Q: An aromatic residue stands out at this site, a phenylalanine in a target loop just ahead of a helix. The target is a polymerase nucleotidyl transferase domain-containing protein from Bacteroidales, and its partner is an 81-residue minibinder.

The target sequence is: METTQEIVDRLRAYKEKFADKYGIEQLGLFGSVARGEQDEKSDIDVIIKLRRPSCFTCFGIQEELRKLFHRKVDLITLHENMFHSFCQNLERDAIYI

The starting binder is: GRMTPEEARKELRRLAKINPEAGRLASEIRKKAIEEGDLSAKVYKLGVKLLKFLQEEMGISYEKAFSIVDTYVEAIEEEIN

The two are predicted to dock like this:
């Protein structure tokens, strides 16, 4: 199982390669992986902000990350009207790439 | 201004009597959060789904629907610690 830092390093490489193609403004890791509390069943929880919002692009990125990590990846979009609990959790735990 | 967890649960019970799908979605959020022990990306997506349902299918204003779902999700987080 990859460590949190190994996952961060691979996400950074992904962002470096594809940010211009997809318009990625922000990419972050949150949830149990970001807290260093993951187990083998843990999803990789990813938060993203795109320069031009697109559900199609977000879905495509999610599928590419699932292939990259060979495990479940769930991607959500960062926006100003997120639920307060998630904003608090992101402020506490998120690792932005 | 913010509604209490009890008020949010009461509102969701009332809404579920009007449209059972609201109740089903609320239960799905809780079940997933408990199964995972966390407010994961999947839990967030289910919260957004309920928010849209309350607005689009039940005609509830964004402000009210957001307050209900936001409070409900926060209460669940407190339950799972």
């Amino acid at each position: 199982m990859e460590t949190t830092q190994e996952i961060v390093d691979r996400l950074r490489a992904y962002k470096e390669k594809f940010a211009d193609k997809y318009g990625i403004e922000q990419l972050g890791l949150f949830g149990s992986v970001a807290r260093g509390e993951q187990d083998e069943k843990s999803d990789i929880d990813v938060i993203i902000k795109l320069r031009r919002p697109s559900c199609f692009t977000c879905f495509g990125i999610q599928e590419e990350l699932r292939k990259l990590f060979h495990r479940k990846v769930d991607l959500i979009t960062l926006h100003e009207n997120m639920f307060h609990s998630f904003c608090q959790n992101l402020e506490r735990d998120a690792i932005y790439i | 201004g913010r509604m209490t967890p009890e008020e949010a649960r009461k509102e969701l019970r009332r809404l579920a009597k009007i449209n059972p799908e609201a109740g089903r979605l609320a239960s799905e959020i809780r079940k997933k959060a408990i199964e995972e022990g966390d407010l994961s990306a999947k839990v967030y997506k289910l919260g957004v789904k309920l928010l849209k349902f309350l607005q689009e299918e039940m005609g509830i204003s964004y402000e009210k629907a957001f307050s209900i779902v936001d409070t409900y999700v926060e209460a669940i987080e407190e339950e799972i610690n």

How are its mutants compared?

A: Computation decides whether an edit helps, harms or leaves binding alone, so both structures and outcomes are predictions rather than measurements. Every edit is made in the binder, and each mutant is built from and compared with the baseline, the best design up to that point.

Q: What does p.Ala41His do in helix 3?

A: It is predicted to impair binding severely. Binder Ala41 lies against target strand residues Asp45 and Asp74, with a backbone hydrogen bond to the former. The mutant has no reliable placement, perhaps because a ring cannot fit where a methyl group sits.

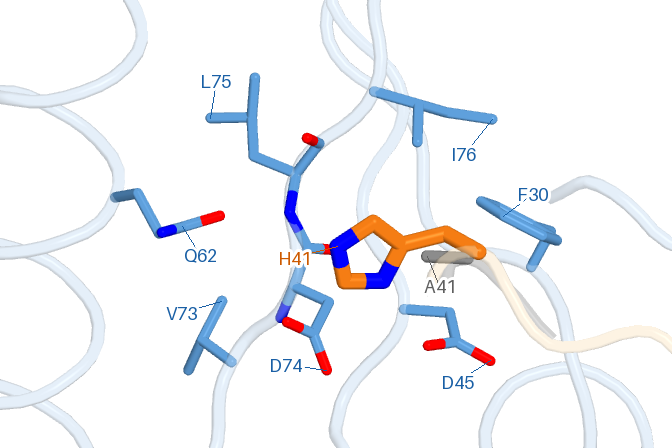
The p.Ala41His edit is overlaid on the baseline pose, with the old side chain gray, the new one orange and target residues, including Asp45 and Asp74, blue. Here and below, any dashes link polar atoms that lie close in one sampled model; the text goes by what most predictions agree on, which may be fewer bonds.

Q: And p.Phe66Ser, in helix 4?

A: This mutant is far inferior by the score. Binder Phe66 covers target Met82, Phe83 and His84, whereas serine keeps no lasting contact. Binder Tyr44 also loses its hydrogen bond to target His79, suggesting that removing the ring unsettles the wider interface.

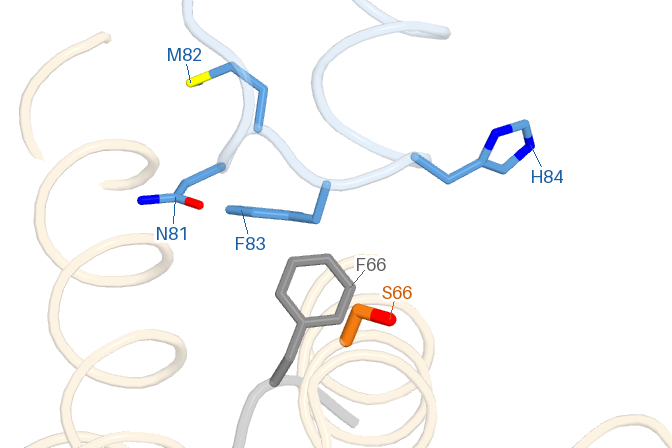
The p.Phe66Ser edit appears beside target Met82, Phe83 and His84.

Q: What about reversing a loop charge with p.Asp38Lys?

A: By the model, the mutant is much less likely to bind. Binder Asp38 forms a salt bridge with target Arg35. Lysine would plausibly turn that attraction into repulsion, though no dependable complex emerges to show it.

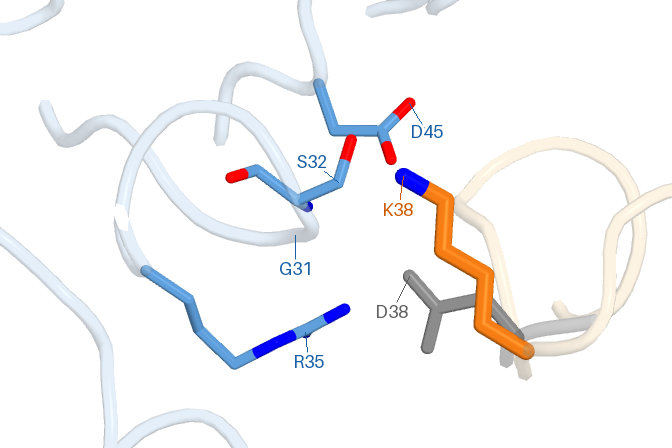
The p.Asp38Lys edit is overlaid on the baseline pose near target Arg35 and Asp45.

Q: How does p.Val43Leu fare in helix 3?

A: It is predicted to boost binding greatly, and it becomes the baseline. Both side chains touch target Phe86, but leucine's longer reach may fit that ring better. Elsewhere, binder Ala41, Phe66 and Glu77 gain contacts with target Phe30, Asn81 and Ser85, respectively.

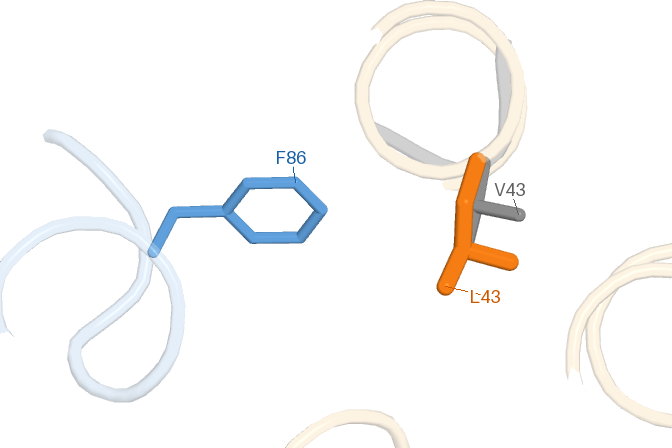
The p.Val43Leu edit is shown with target Phe86.

Q: What happens with p.Leu39Lys?

A: A much weaker binder is expected. From its loop, binder Leu39 rests against target Ser85, Phe86 and Asn89. With lysine the binder cannot be placed with confidence; a charged tip probably suits the aromatic surface poorly.

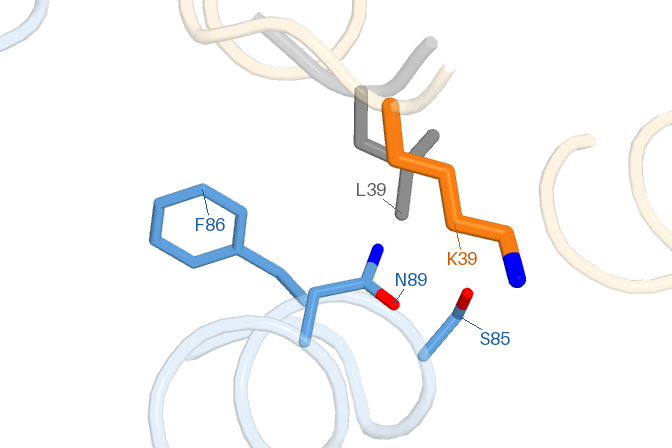
The p.Leu39Lys edit appears with target Ser85, Phe86 and Asn89.

Q: And p.Glu74Asp, in helix 4?

A: This edit is predicted to improve binding and is carried forward. Binder Glu74 only grazes target His84 and Ser85, while aspartate hydrogen-bonds to both the backbone and side chain of that serine. The charge is unchanged, so the gain probably comes from a better positioned carboxylate.

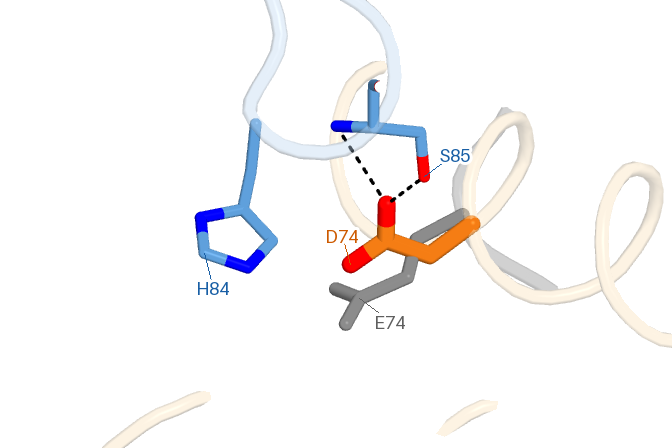
The p.Glu74Asp edit is drawn beside target His84 and Ser85.

Q: What does p.Phe66Met give?

A: The mutant is inferior by the score. The binder's phenylalanine spans target Asn81, Met82 and Phe83; methionine reaches only Phe83, and binder Leu51 loses its contact there. A flexible chain seems to cover this loop less well than a flat ring.

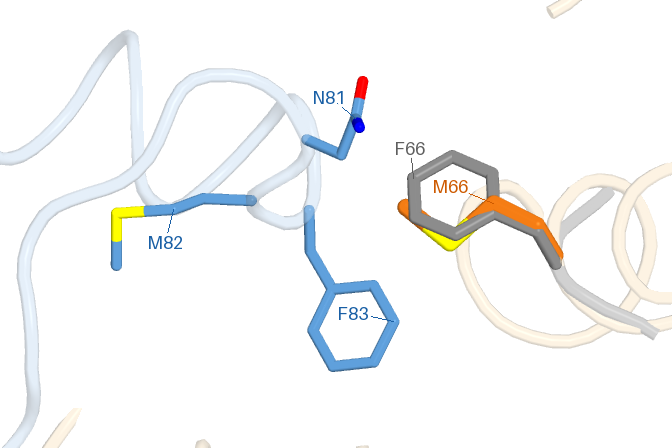
The p.Phe66Met edit is shown with target Asn81, Met82 and Phe83.

Q: How about p.Lys42Arg, in helix 3?

A: Predicted binding is essentially unchanged, and the baseline keeps lysine. Binder Lys42 only brushes target Asp43 and Asp74 here. Arginine makes a salt bridge with target Asp74, but that added contact brings no evident advantage.

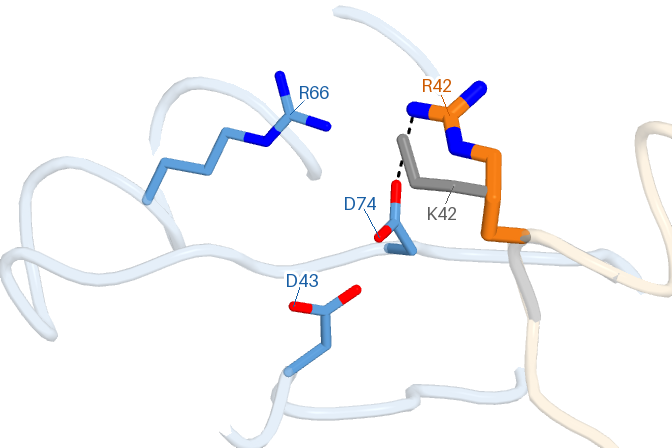
The p.Lys42Arg edit appears near target Asp43, Arg66 and Asp74.

Q: What comes of combining p.Leu39Met/p.Tyr44Ser/p.Gly47Tyr/p.Val73Leu?

A: Together they are predicted to diminish binding sharply. In helix 3, binder Tyr44 nestles among target Ile76, Met82, Phe83 and Phe86 and hydrogen-bonds to target His79, while binder Gly47 skims target Phe83. Binder Leu39 and Val73 both touch target Phe86. No trustworthy pose remains; lost packing and new crowding are both possible, and no single edit can be blamed.

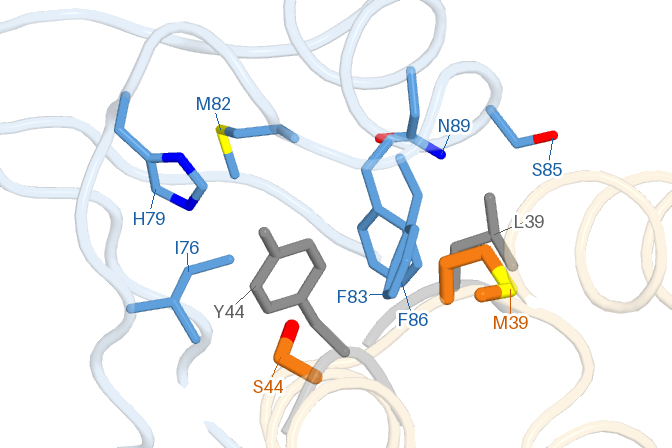
The p.Leu39Met/p.Tyr44Ser edits are overlaid on the baseline pose near target Ile76, His79, Phe83 and Phe86.

Q: And p.Leu51Ser, further along helix 3?

A: The model makes this mutant less likely to bind. Binder Leu51 leans on target Phe83, and serine has no steady partner. Binder Asp38 gains a salt bridge with target Arg92, but that apparently does not repay the lost nonpolar cover.

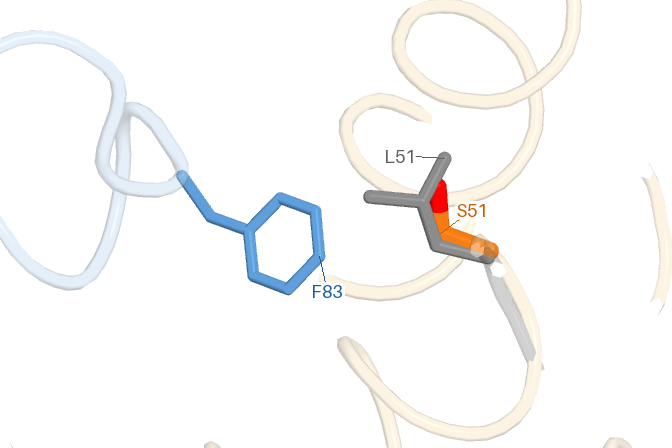
The p.Leu51Ser edit is drawn with target Phe83.

Q: What is the effect of p.Glu77Trp in helix 4?

A: It is predicted to impair binding heavily. Binder Glu77 lies against target Ser85, and the mutant finds no convincing arrangement. A bulky indole may be hard to accommodate at this polar patch.

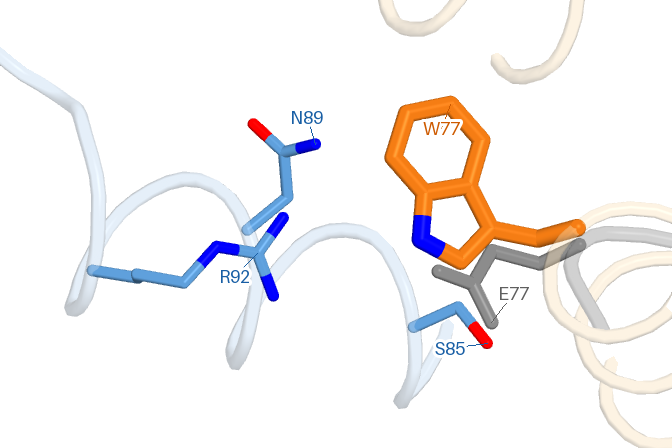
The p.Glu77Trp edit is overlaid on the baseline pose near target Ser85, Asn89 and Arg92.

Q: Where does p.Asp74Ile land?

A: By the score, it is far inferior. Isoleucine still touches target Ser85 but cannot make the hydrogen bonds of binder Asp74, and binder Val73 loses target Phe86. Taken with the glutamate result, this suggests the position needs a hydrogen-bond acceptor of suitable length.

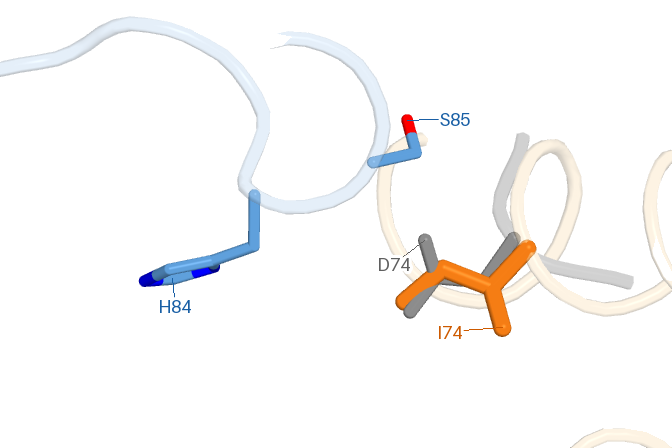
The p.Asp74Ile edit appears beside target His84 and Ser85.

Q: What about exchanging rings with p.Tyr44His?

A: This mutant is expected to be a far weaker binder. Histidine keeps the contacts with target Ile76, Met82, Phe83 and Phe86 but lacks the hydrogen bond to target His79, probably because it cannot reach as far as tyrosine's hydroxyl. Binder Leu43 and Leu51 also lose their packing on the target's phenylalanines.

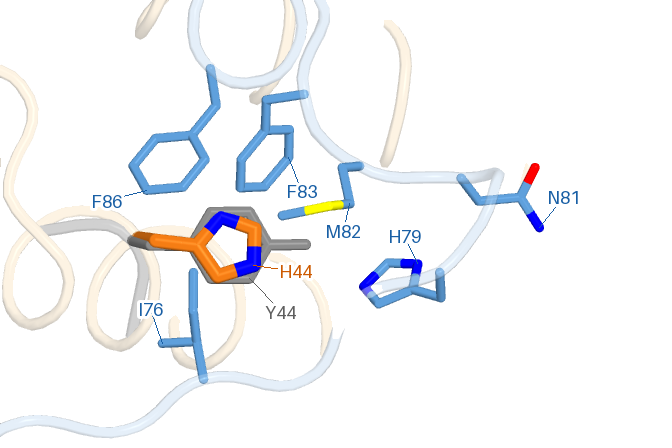
The p.Tyr44His edit is shown among target Ile76, His79, Met82, Phe83 and Phe86.

Q: How does p.Asp38Arg/p.Leu43Gly/p.Tyr44Glu/p.Gly47Asp compare?

A: It is much less likely to bind, by the model. The edits remove the acid paired with target Arg35, strip a leucine from target Phe86 and put carboxylates near target Phe83. Each could hurt, but their effects cannot be separated, and the complex is too uncertain to read.

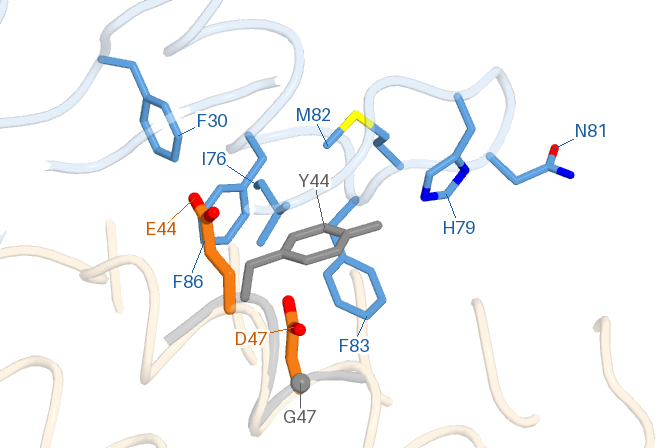
The p.Tyr44Glu/p.Gly47Asp edits are overlaid on the baseline pose near target His79, Phe83 and Phe86.

Q: And p.Leu43Met/p.Val48Arg/p.Glu63Gln/p.Glu77Gln?

A: This mutant is superior by the score, and all four edits enter the baseline. In helix 3, binder Arg48 keeps valine's contact with target Phe83 and adds a hydrogen bond to the backbone of target Asn81. Binder Gln77 stays against target Ser85 and hydrogen-bonds to target Asn89. Binder Met43 only grazes target Phe86, and binder position 63 has no steady contact either way. The new hydrogen bonds may explain the gain, but no edit is isolated.

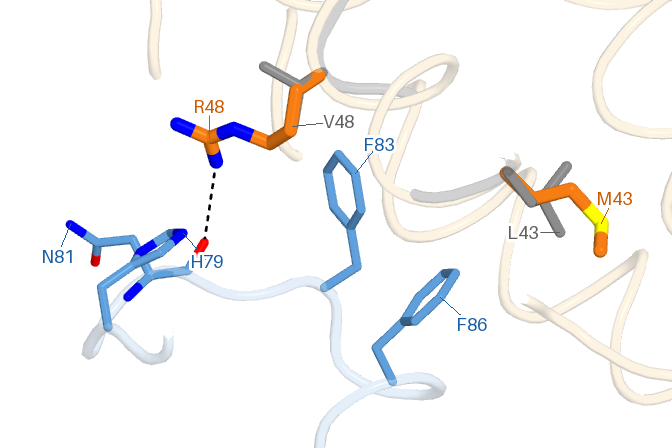
The p.Leu43Met/p.Val48Arg edits appear with target His79, Asn81, Phe83 and Phe86.

Q: What does p.Tyr44Ile do?

A: It is predicted to diminish binding greatly. Isoleucine retains target Ile76, Phe83 and Phe86 but gives up target Met82 and the hydrogen bond to target His79. As with histidine, partial mimicry of tyrosine seems insufficient.

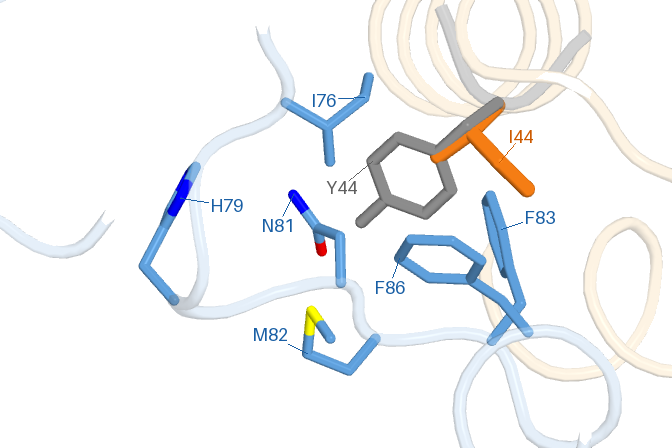
The p.Tyr44Ile edit is drawn among target Ile76, His79, Met82, Phe83 and Phe86.

Q: How does p.Val73Leu fare on its own?

A: A far weaker binder is expected. From helix 4, binder Val73 meets target Phe86, and leucine leaves no reliable pose, perhaps because the space is tight. This edit may also have hurt the earlier combination containing it, although that baseline differs.

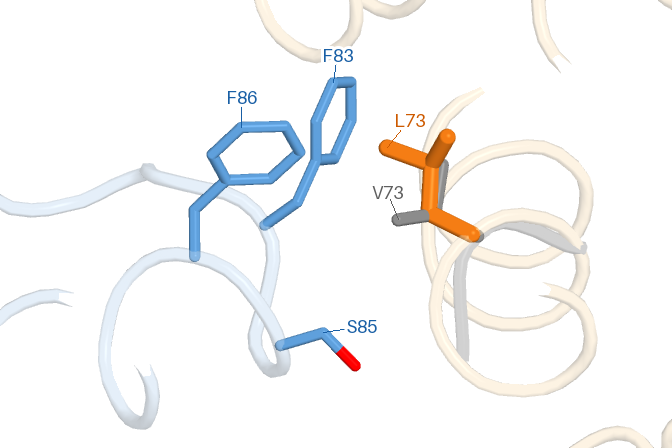
The p.Val73Leu edit is overlaid on the baseline pose near target Phe83, Ser85 and Phe86.

Q: And p.Arg48Gly?

A: The mutant is far inferior by the score. Glycine loses the hydrogen bond to the backbone of target Asn81 and hardly reaches target Phe83, which both valine and arginine contact. It may also destabilize the binder's helix.

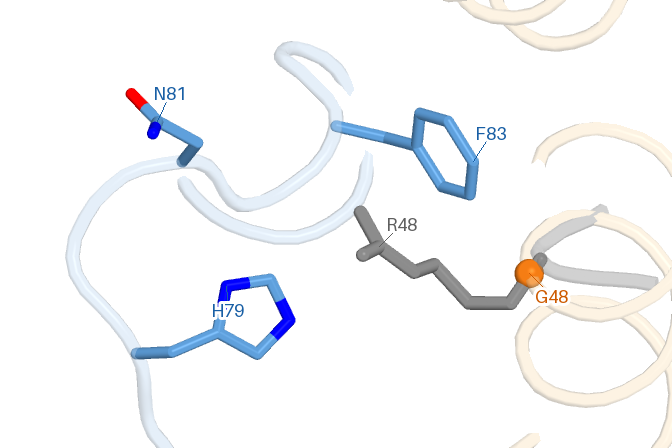
The p.Arg48Gly edit appears beside target His79, Asn81 and Phe83.

Q: What about p.Phe66Tyr?

A: It is predicted to impair binding, so phenylalanine stays. Tyrosine still meets target Phe83 and hydrogen-bonds to the backbone of target Asn81 and Met82. However, binder Arg48 loses its bond to target Asn81, and binder Asp74 its bond to target His84. The hydroxyl may displace more than it adds.

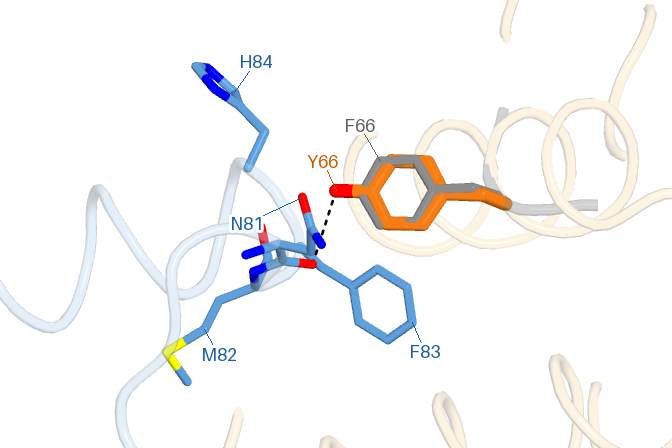
The p.Phe66Tyr edit is shown with target Asn81, Met82, Phe83 and His84.

Q: Which design is best overall?

A: It is the one carrying p.Val43Met/p.Val48Arg/p.Glu63Gln/p.Glu74Asp/p.Glu77Gln relative to the start. It is expected to be a much stronger binder than the starting design, and its interface is modelled with confidence.

Its sequence is: GRMTPEEARKELRRLAKINPEAGRLASEIRKKAIEEGDLSAKMYKLGRKLLKFLQEEMGISYQKAFSIVDTYVDAIQEEIN

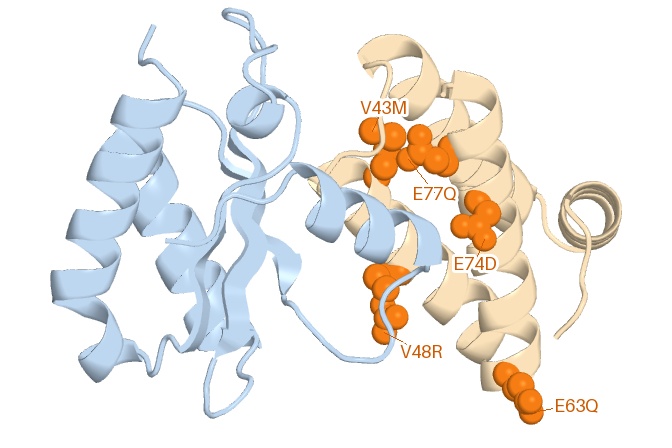
The whole final complex shows the target in pale blue and the binder in pale orange, with side chains that differ from the start as orange spheres.

Q: What does this target want from a binder?

A: The predictions favor closely fitted nonpolar cover for target Phe83 and Phe86. Binder Tyr44 is central, touching both while hydrogen-bonding to target His79. Binder Leu51, Phe66 and Val69 flank the first ring, and binder Leu39 and Val73 the second. At binder position 43, leucine outranks valine, while methionine is seen only in combination.

Around that core, they favor well-placed polar groups: binder Asp38 for target Arg35, binder Asp74 for target His84 and Ser85, binder Arg48 for the backbone of target Asn81, and binder Gln77 for target Asn89. Binder Lys42 and Lys45 pair with the target's acidic Asp43 and Asp74.

In the binder, the predictions argue against extra bulk at 41, 73 and 77, lysine at 38 or 39, very small side chains at 48, 51 or 66, and replacements that sacrifice the hydrogen bonds at 44 or 74.